# Designing a minibinder against a DUF1659 domain protein from *Natronincola peptidivorans*

The target is a DUF1659 domain-containing protein from the bacterium *Natronincola peptidivorans*; the chain used here may be one domain of it. "DUF" marks a domain of unknown function. The binder is a 76-residue minibinder built from short helices. Every structure and every outcome below is computed; none of it has been measured.

Target sequence: MPVTKFNESKYASVRFITETDLNGNHKYSTRRVANMKPTATLTAMYNTAASVIGLSKFQAETVVGTEQYQIVES

Starting binder sequence: SEEEAIERALEAAREAKSAKEAYDIYRRHARSMSDSHREQVVEILFDKLENSDAPEDHDFRANFANLSKEELLELL

The predicted pose of the binder on its target:
């Protein structure tokens, strides 16, 4: 009886730098920027996030990928 | 002035033949645009994404396939 993924979802988020104080310390806000098909490549996720970043008034620190799924026995 | 430069960029983006070209123009000014400018940007960009036959937009369009205009405005 194989164990499999069920209800897999995948999305890309960006950690934006929203403030920088006089000492150079950053405040951050993380926003989900795209829901992706579970089959999406890392390149596709990054390119989608980068396109949003290019229009943002905030600088981006990093792109974060998230995958969620149930582990089930079939 | 900065405001005049942004207005010229918005006009150039409206006349651009491709969504990618319009996007590249907007990107240069993203940090100095007002909320009203960003609304115009998103509207123009999505109209071009829907209507463009330009070869460079073939792959570029995919970068926005999972975003609505409303979702993008919320992010900006």
């Amino acid at each position: 009886m194989p164990v499999t993924k069920f209800n897999e979802s995948k999305y890309a988020s960006v950690r934006f730098i929203t403030e920088t104080d006089l000492n150079g310390n950053h405040k951050y806000s993380t926003r989900r920027v795209a829901n992706m098909k579970p089959t999406a490549t890392l390149t596709a996720m990054y390119n989608t996030a980068a396109s949003v970043i290019g229009l943002s008034k905030f600088q981006a620190e990093t792109v974060v990928g998230t995958e969620q799924y149930q582990i089930v026995e079939s | 002035s900065e405001e005049e430069a942004i207005e010229r960029a918005l006009e150039a983006a409206r006349e651009a033949k491709s969504a990618k070209e319009a996007y590249d123009i907007y990107r240069r000014h993203a940090r100095s645009m007002s909320d009203s400018h960003r609304e115009q940007v998103v509207e123009i960009l999505f109209d071009k994404l829907e209507n463009s036959d330009a070869p460079e937009d073939h792959d570029f369009r995919a970068n926005f396939a999972n975003l609505s205009k409303e979702e993008l405005l919320e992010l900006l």

The site on the target has two main parts. One is a strand running from R31 to N35, followed by M36 in a loop. The other is helical, from N47 to L55, and leads into the loop residues S56 and K57. Its chemistry is mixed: V33, V52 and L55 are nonpolar, N47, T48 and S51 are polar, and R31, R32 and K57 are positively charged.

The starting binder meets this surface with several segments. On helix 2, its Y23 hydrogen-bonds to the backbone of target S51 and also touches target L55, while its A30 rests on L55. On helix 4, its N63 hydrogen-bonds to target S51 and its F64 lies against the same serine. At the C-terminal end, binder L72 and L75 reach target V52, and binder L76 covers target L55 and S56.

Each variant below is compared with the working design, meaning the best design so far. A change is carried forward only if it is predicted to improve on that design.

## 1. L76Y

Were the binder to take on L76Y, the predicted result would be a large loss of binding. L76 is the binder's last residue, and in the working design its nonpolar side chain sits against target L55 and S56. The model finds no dependable placement for the tyrosine variant, so there are no new contacts to compare. One plausible reason is that a bulkier, partly polar ring is harder to fit where leucine already sits well. The working design keeps L76.

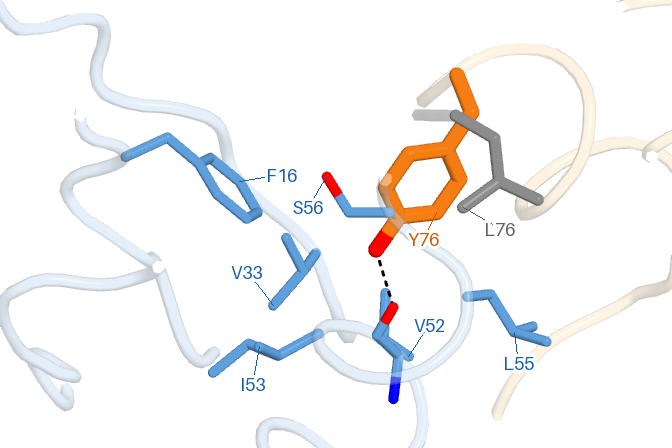
Close-up of L76Y, with the old side chain in gray, the new one in orange and target residues F16, V33, V52, I53, L55 and S56 in blue. The close-ups each come from a single predicted structure, whose polar contacts are dashed; the discussion ignores those that don't recur across predictions.

## 2. R38V

Against the target, the R38V variant is predicted to perform worse than the working design. Binder R38, on helix 3, lies along target K57, and both carry a positive charge. Valine removes that like-charge pairing, which might be expected to help, but the model gives no reliable pose for the variant. The contacts therefore don't explain the loss, and R38 stays.

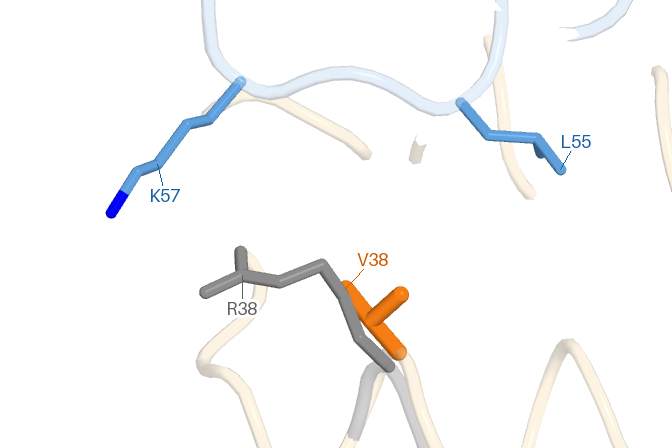
Close-up of R38V, the variant laid onto the earlier design's pose, with target residues L55 and K57.

## 3. D59L

Introduced into this binder, D59L is predicted to be a neutral change for binding. Position 59 is on helix 4 and has no steady contact with the target, either as aspartate or as leucine. Swapping a charged side chain for a nonpolar one probably matters little to binding here because the target is out of reach. The change is not carried forward.

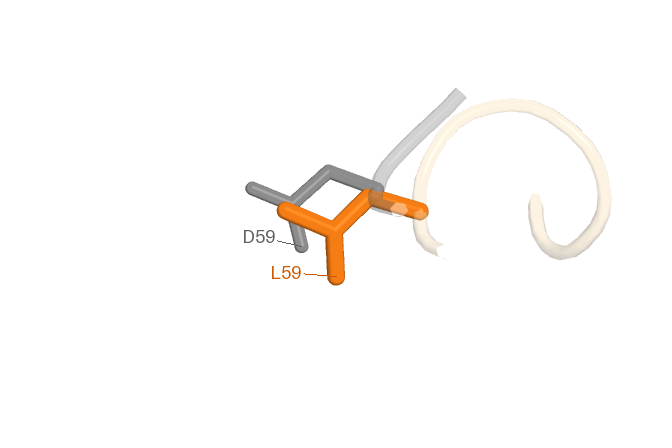
Close-up of D59L, where no target residue is close enough to be drawn.

## 4. A30D

Under A30D, the modelled interface with the target becomes much weaker. Binder A30, on helix 2, is a small nonpolar residue resting on target L55. Aspartate brings a negative charge to that spot, and the model no longer settles on a trustworthy pose. A likely reason is that a charged group is poorly suited to sitting against a leucine. A30 remains in the working design.

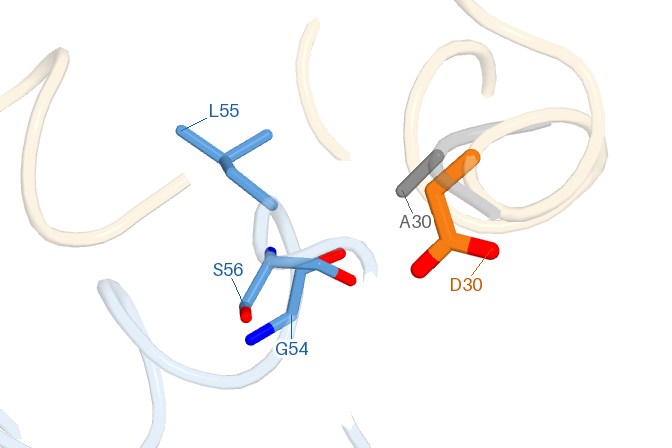
Close-up of A30D, the variant laid onto the earlier design's pose, with target residues G54, L55 and S56.

## 5. E71R

Were the binder to take on E71R, the predicted result would be an improvement in binding. E71, on helix 5, makes no steady contact with the target. The arginine that replaces it hydrogen-bonds to the backbone of target R32, although it also comes close to target R31, which has the same charge. The new hydrogen bond probably outweighs that awkward pairing. Elsewhere, binder L67 picks up target V52, while binder N66 lets go of target N35. E71R is carried forward, so position 71 is now arginine.

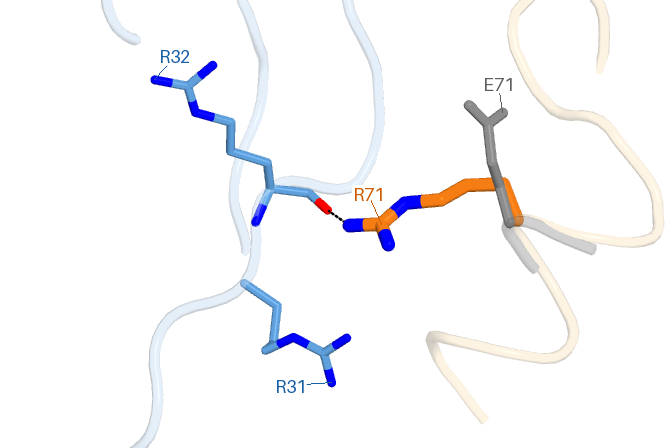
Close-up of E71R, with target residues R31 and R32.

## 6. L75F

Against the target, the L75F variant is predicted to perform worse than the working design. Binder L75, on helix 5, touches target R31, V33 and V52. Phenylalanine keeps all three contacts and adds target R32, so a list of contacts alone would not predict the loss. Perhaps the larger aromatic ring is simply a poorer fit than leucine in this spot. L75 stays.

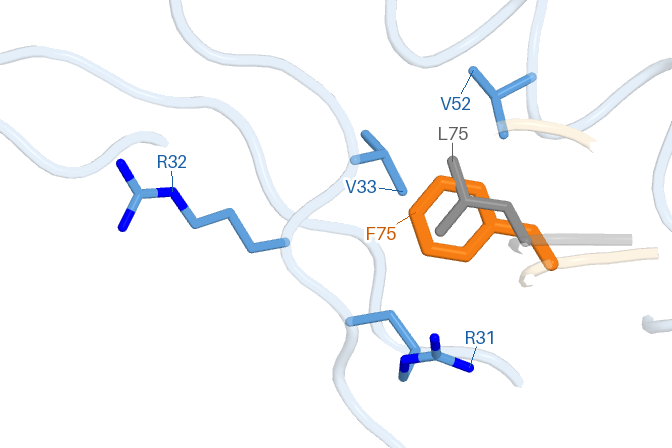
Close-up of L75F, with target residues R31, R32, V33 and V52.

## 7. Y26M

Introduced into this binder, Y26M is predicted to be an improvement for binding. Y26, on helix 2, only grazes target L55, and the methionine that replaces it has no steady contact of its own. The differences show up at its neighbors: binder V41, on helix 3, now rests on target L55, while binder L67 loses target V52. It may be that giving up the tyrosine ring lets V41 approach the leucine, though the contacts only hint at this. Y26M joins E71R in the working design.

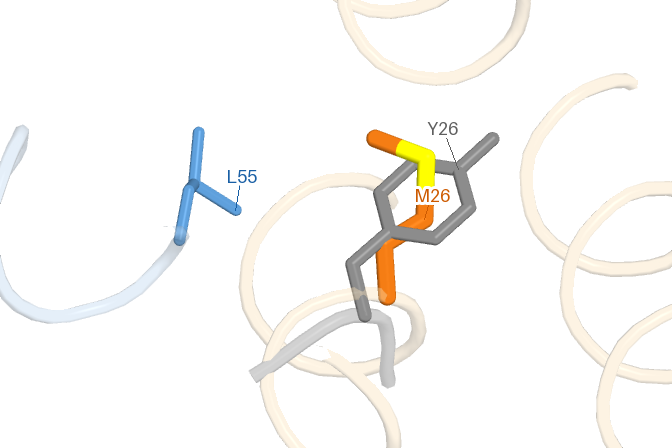
Close-up of Y26M, with target residue L55.

## 8. L75F

Under L75F, now tried alongside M26, the interface is expected to become much weaker. The contact pattern matches the earlier attempt: leucine touches target R31, V33 and V52, and phenylalanine touches those three plus R32. The extra contact again brings no predicted benefit, which fits the idea that the size of the ring is the difficulty. The working design keeps L75.

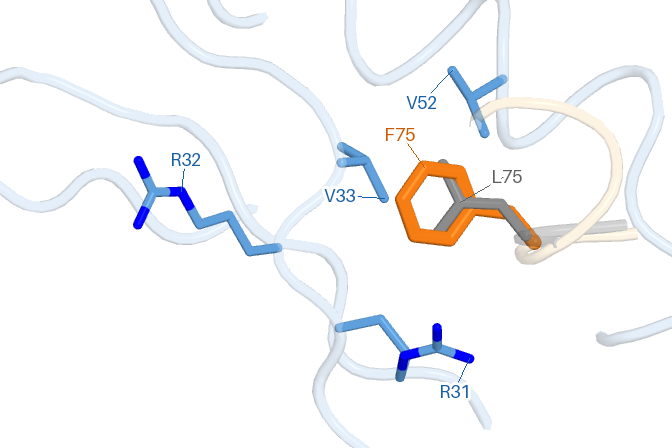
Close-up of L75F in the design carrying M26, with target residues R31, R32, V33 and V52.

## 9. Y23W

Were the binder to take on Y23W, the predicted result would be essentially no change in binding. Binder Y23 hydrogen-bonds to the backbone of target S51 and lies against S51 and L55. Tryptophan does all of that too, which probably explains the tie: both side chains are aromatic and both can hydrogen-bond. Two contacts also appear elsewhere, from binder R27 to target G54 and between the backbones of binder L76 and target K57, without shifting the outcome. Y23 is kept.

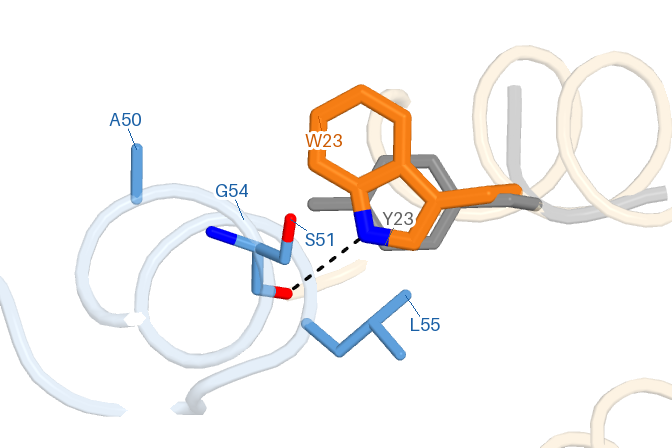
Close-up of Y23W, with target residues A50, S51, G54 and L55.

## 10. N63K

Against the target, the N63K variant is predicted to perform far worse than the working design. Binder N63, on helix 4, touches target N47 and hydrogen-bonds to target S51. Lysine lies against T48 and S51 instead, and both the N47 contact and the hydrogen bond disappear. Losing that hydrogen bond is a reasonable explanation, since lysine's long, charged side chain doesn't replace it. N63 stays.

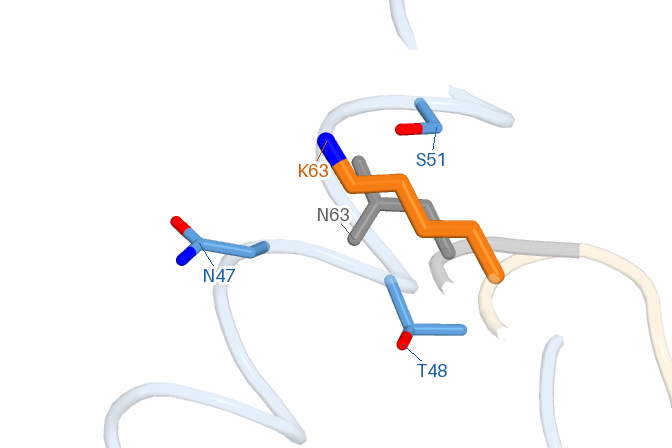
Close-up of N63K, with target residues N47, T48 and S51.

## 11. V41A

Introduced into this binder, V41A is predicted to be a setback for binding. Binder V41 rests on target L55, a contact that appeared when Y26M came in. Alanine is smaller and has no steady contact with the target. Binder L76 gains target V52, but that doesn't make up the difference. The likely cause is the loss of nonpolar cover over L55, and V41 remains.

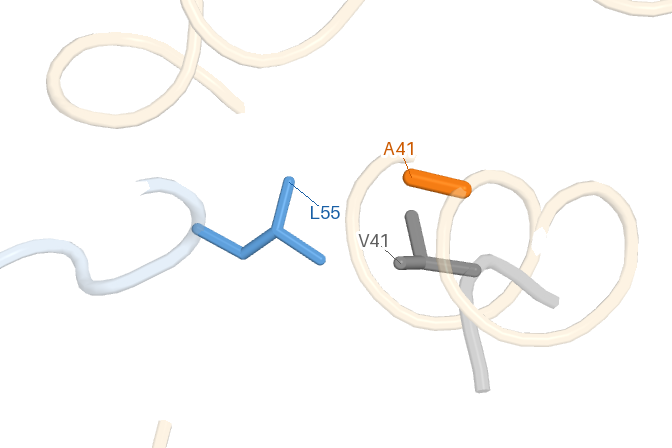
Close-up of V41A, with target residue L55.

## 12. A30Q

Under A30Q, the interface is predicted to become neither stronger nor weaker. Alanine makes a single contact here, with target L55. Glutamine keeps it, adds target G54, and hydrogen-bonds to the backbone of target I53 and S56; binder L67 also reaches target V52. Those gains look good on paper, yet the outcome is level, and the contacts don't say what offsets them. Unlike the aspartate tried here earlier, glutamine is uncharged, which may be why it is tolerated. A30 is retained.

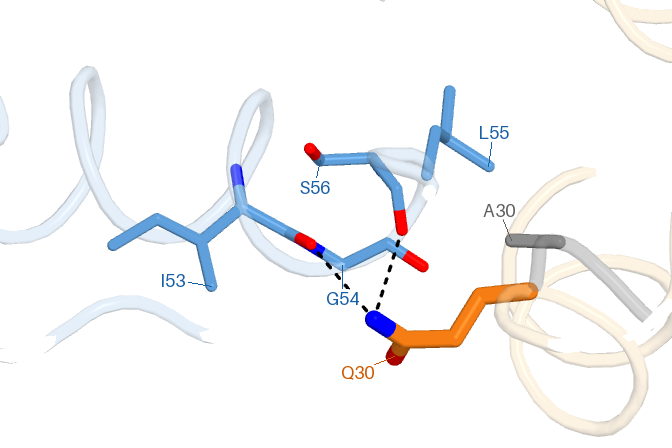
Close-up of A30Q, with target residues I53, G54, L55 and S56.

## 13. R38V

Were the binder to take on R38V in its present form, with R71 and M26 in place, the predicted result would be an improvement in binding. Binder R38 still sits beside the like-charged target K57, and V38 makes no steady contact at all. Meanwhile binder N66 gains target M36, and binder L67 gains target T48 and V52. Relief from the like charge could contribute, but the same change was predicted to hurt the starting design, so its effect depends on the surrounding sequence. R38V is carried forward with E71R and Y26M.

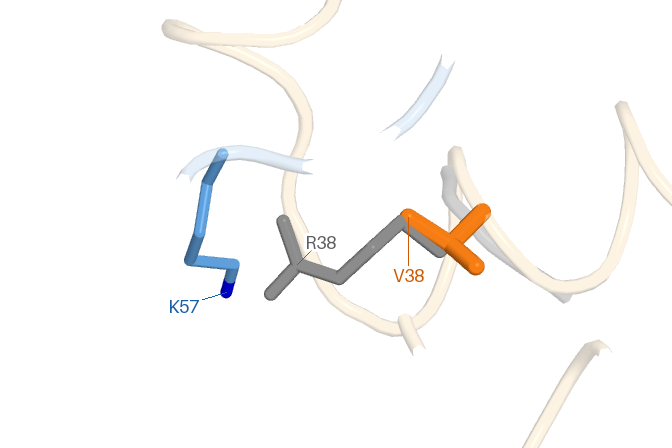
Close-up of R38V in the design carrying R71 and M26, with target residue K57.

## 14. L76Y

Against the target, the L76Y variant is again predicted to perform far worse than the working design. This time there is a pose to inspect. Leucine touches target L55 and S56; tyrosine keeps both, adds V52 and hydrogen-bonds to the backbone of V52. In exchange, binder L75 loses its own contact with V52. The bulkier ring may be displacing a well-placed neighbor, and the added hydrogen bond doesn't compensate. L76 stays.

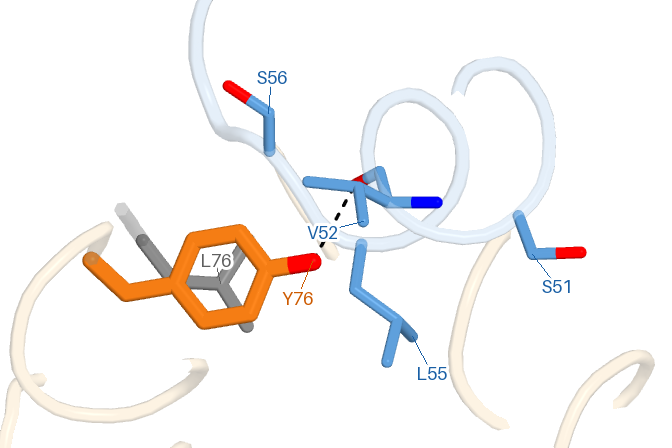
Close-up of L76Y in the design carrying V38, with target residues S51, V52, L55 and S56.

## 15. R71E

Introduced into this binder, R71E is predicted to be a setback for binding. It restores the original residue at position 71. Arginine's hydrogen bond to the backbone of target R32 goes, and glutamate makes no steady contact, despite being opposite in charge to nearby target R31. Binder N66 also loses target M36, and binder L67 loses T48 and V52. The result agrees with the earlier gain from E71R and again points to the hydrogen bond. R71 is kept.

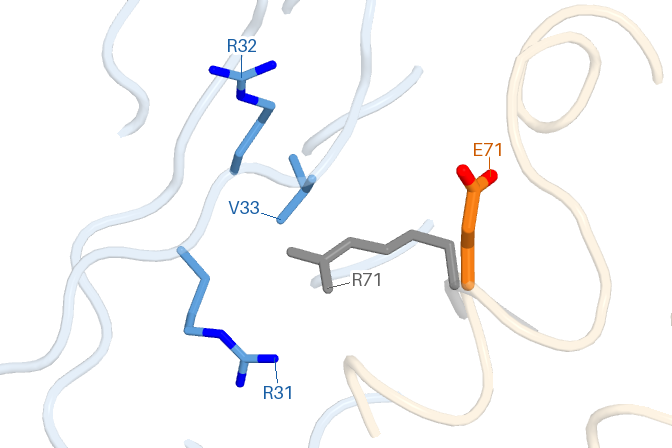
Close-up of R71E, with target residues R31, R32 and V33.

## 16. L75Q

Under L75Q, the interface with the target is predicted to become much weaker. Leucine's contacts with target R31, V33 and V52 are the ones at stake, and the model offers no dependable pose for glutamine. A polar side chain is probably a poor partner for the two valines. The working design holds on to L75.

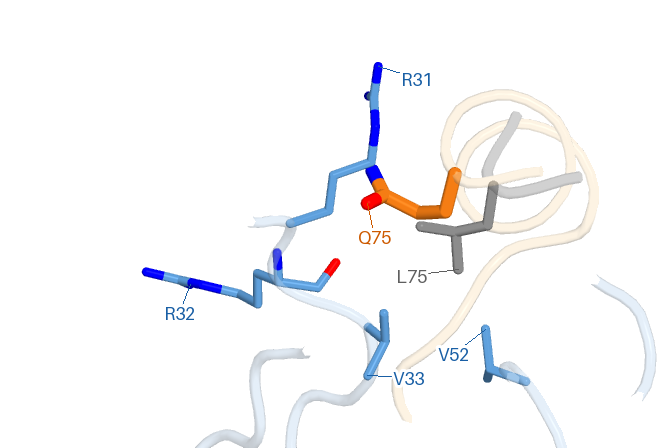
Close-up of L75Q, with target residues R31, R32, V33 and V52.

## 17. F64L

Were the binder to take on F64L, the predicted result would be a large loss of binding. Binder F64, on helix 4, lies against target S51, and the smaller leucine only skims it. Some contacts appear: binder Y23 hydrogen-bonds to the backbone of target A50, N63 touches T48, and N66 hydrogen-bonds to the backbone of N35. Others go, namely N66 with M36 and L67 with T48 and V52. The loss of aromatic bulk at position 64 may be what unsettles this region. F64 remains.

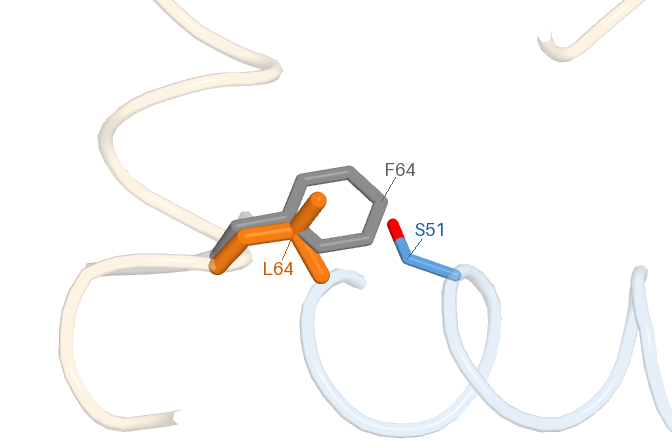
Close-up of F64L, with target residue S51.

## 18. L75I

Against the target, the L75I variant is predicted to perform worse than the working design. Isoleucine is as nonpolar as leucine but branches differently, and it touches target F16 and V33 while giving up R31 and V52. The backbone of binder E74 gains a hydrogen bond to target R31, but N66 loses M36 and L67 loses T48 and V52. Side-chain shape, and not just nonpolar character, seems to matter here. L75 stays.

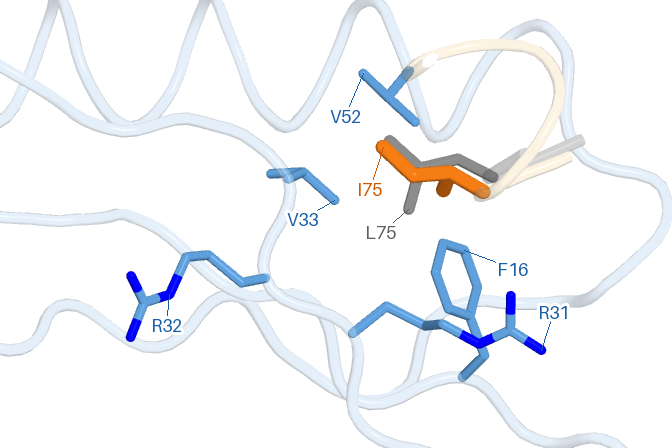
Close-up of L75I, with target residues F16, R31, R32, V33 and V52.

## 19. F64Y

Introduced into this binder, F64Y is predicted to be a severe setback for binding. Phenylalanine and tyrosine both lie against target S51, so the contacts don't explain the size of the drop. The one chemical difference is tyrosine's added hydroxyl, which may be unwelcome in this setting. F64 is kept.

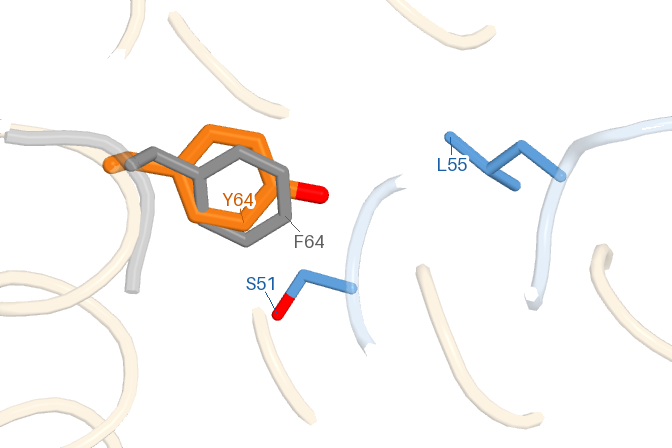
Close-up of F64Y, with target residues S51 and L55.

## The final design

The best design overall carries three changes from the start: Y26M, R38V and E71R. It is predicted to bind far better than the starting binder, and its modelled interface is a confident one.

Final binder sequence: SEEEAIERALEAAREAKSAKEAYDIMRRHARSMSDSHVEQVVEILFDKLENSDAPEDHDFRANFANLSKERLLELL

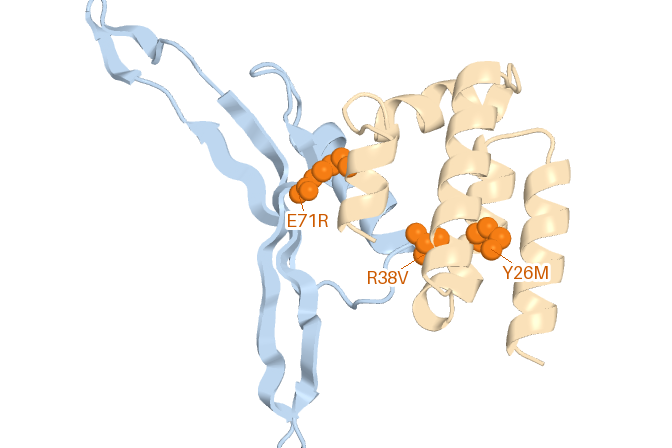
The whole final complex, with the target in pale blue, the binder in pale orange and the side chains that differ from the start as orange spheres.

## What this target wants from a binder

The predictions favor a snug nonpolar patch over target V33, V52 and L55. Binder L75 is the most thoroughly tested part of it: phenylalanine, isoleucine and glutamine are all predicted to be worse, so the position seems to want leucine itself. L76 belongs to the same patch, and tyrosine fails there in both backgrounds. V41 needs more bulk than alanine to cover L55. Position 30, also over L55, accepts alanine or neutral glutamine but not negatively charged aspartate.

Around target S51, the predictions favor specific side chains. N63 supplies a hydrogen bond that lysine doesn't replace. F64 should stay phenylalanine, since both leucine and tyrosine are costly. Position 23 is more forgiving, with tyrosine and tryptophan performing equally.

Beside target R31 and R32, arginine at position 71 is favored over glutamate in both directions of the swap, most likely for its hydrogen bond to the R32 backbone. Matching opposite charges would have suggested the reverse, so a backbone partner within reach deserves a look before charge alone decides.

Two lessons deserve more caution. Methionine is favored over tyrosine at position 26, though it makes no steady contact itself. Valine at position 38 helps only after R71 and M26 are in place, and nothing here separates which of those two matters. A change that fails in one background can therefore merit a second try in another. Finally, extra contacts are no guarantee: L75F and the second L76Y both add some and are still predicted to bind worse.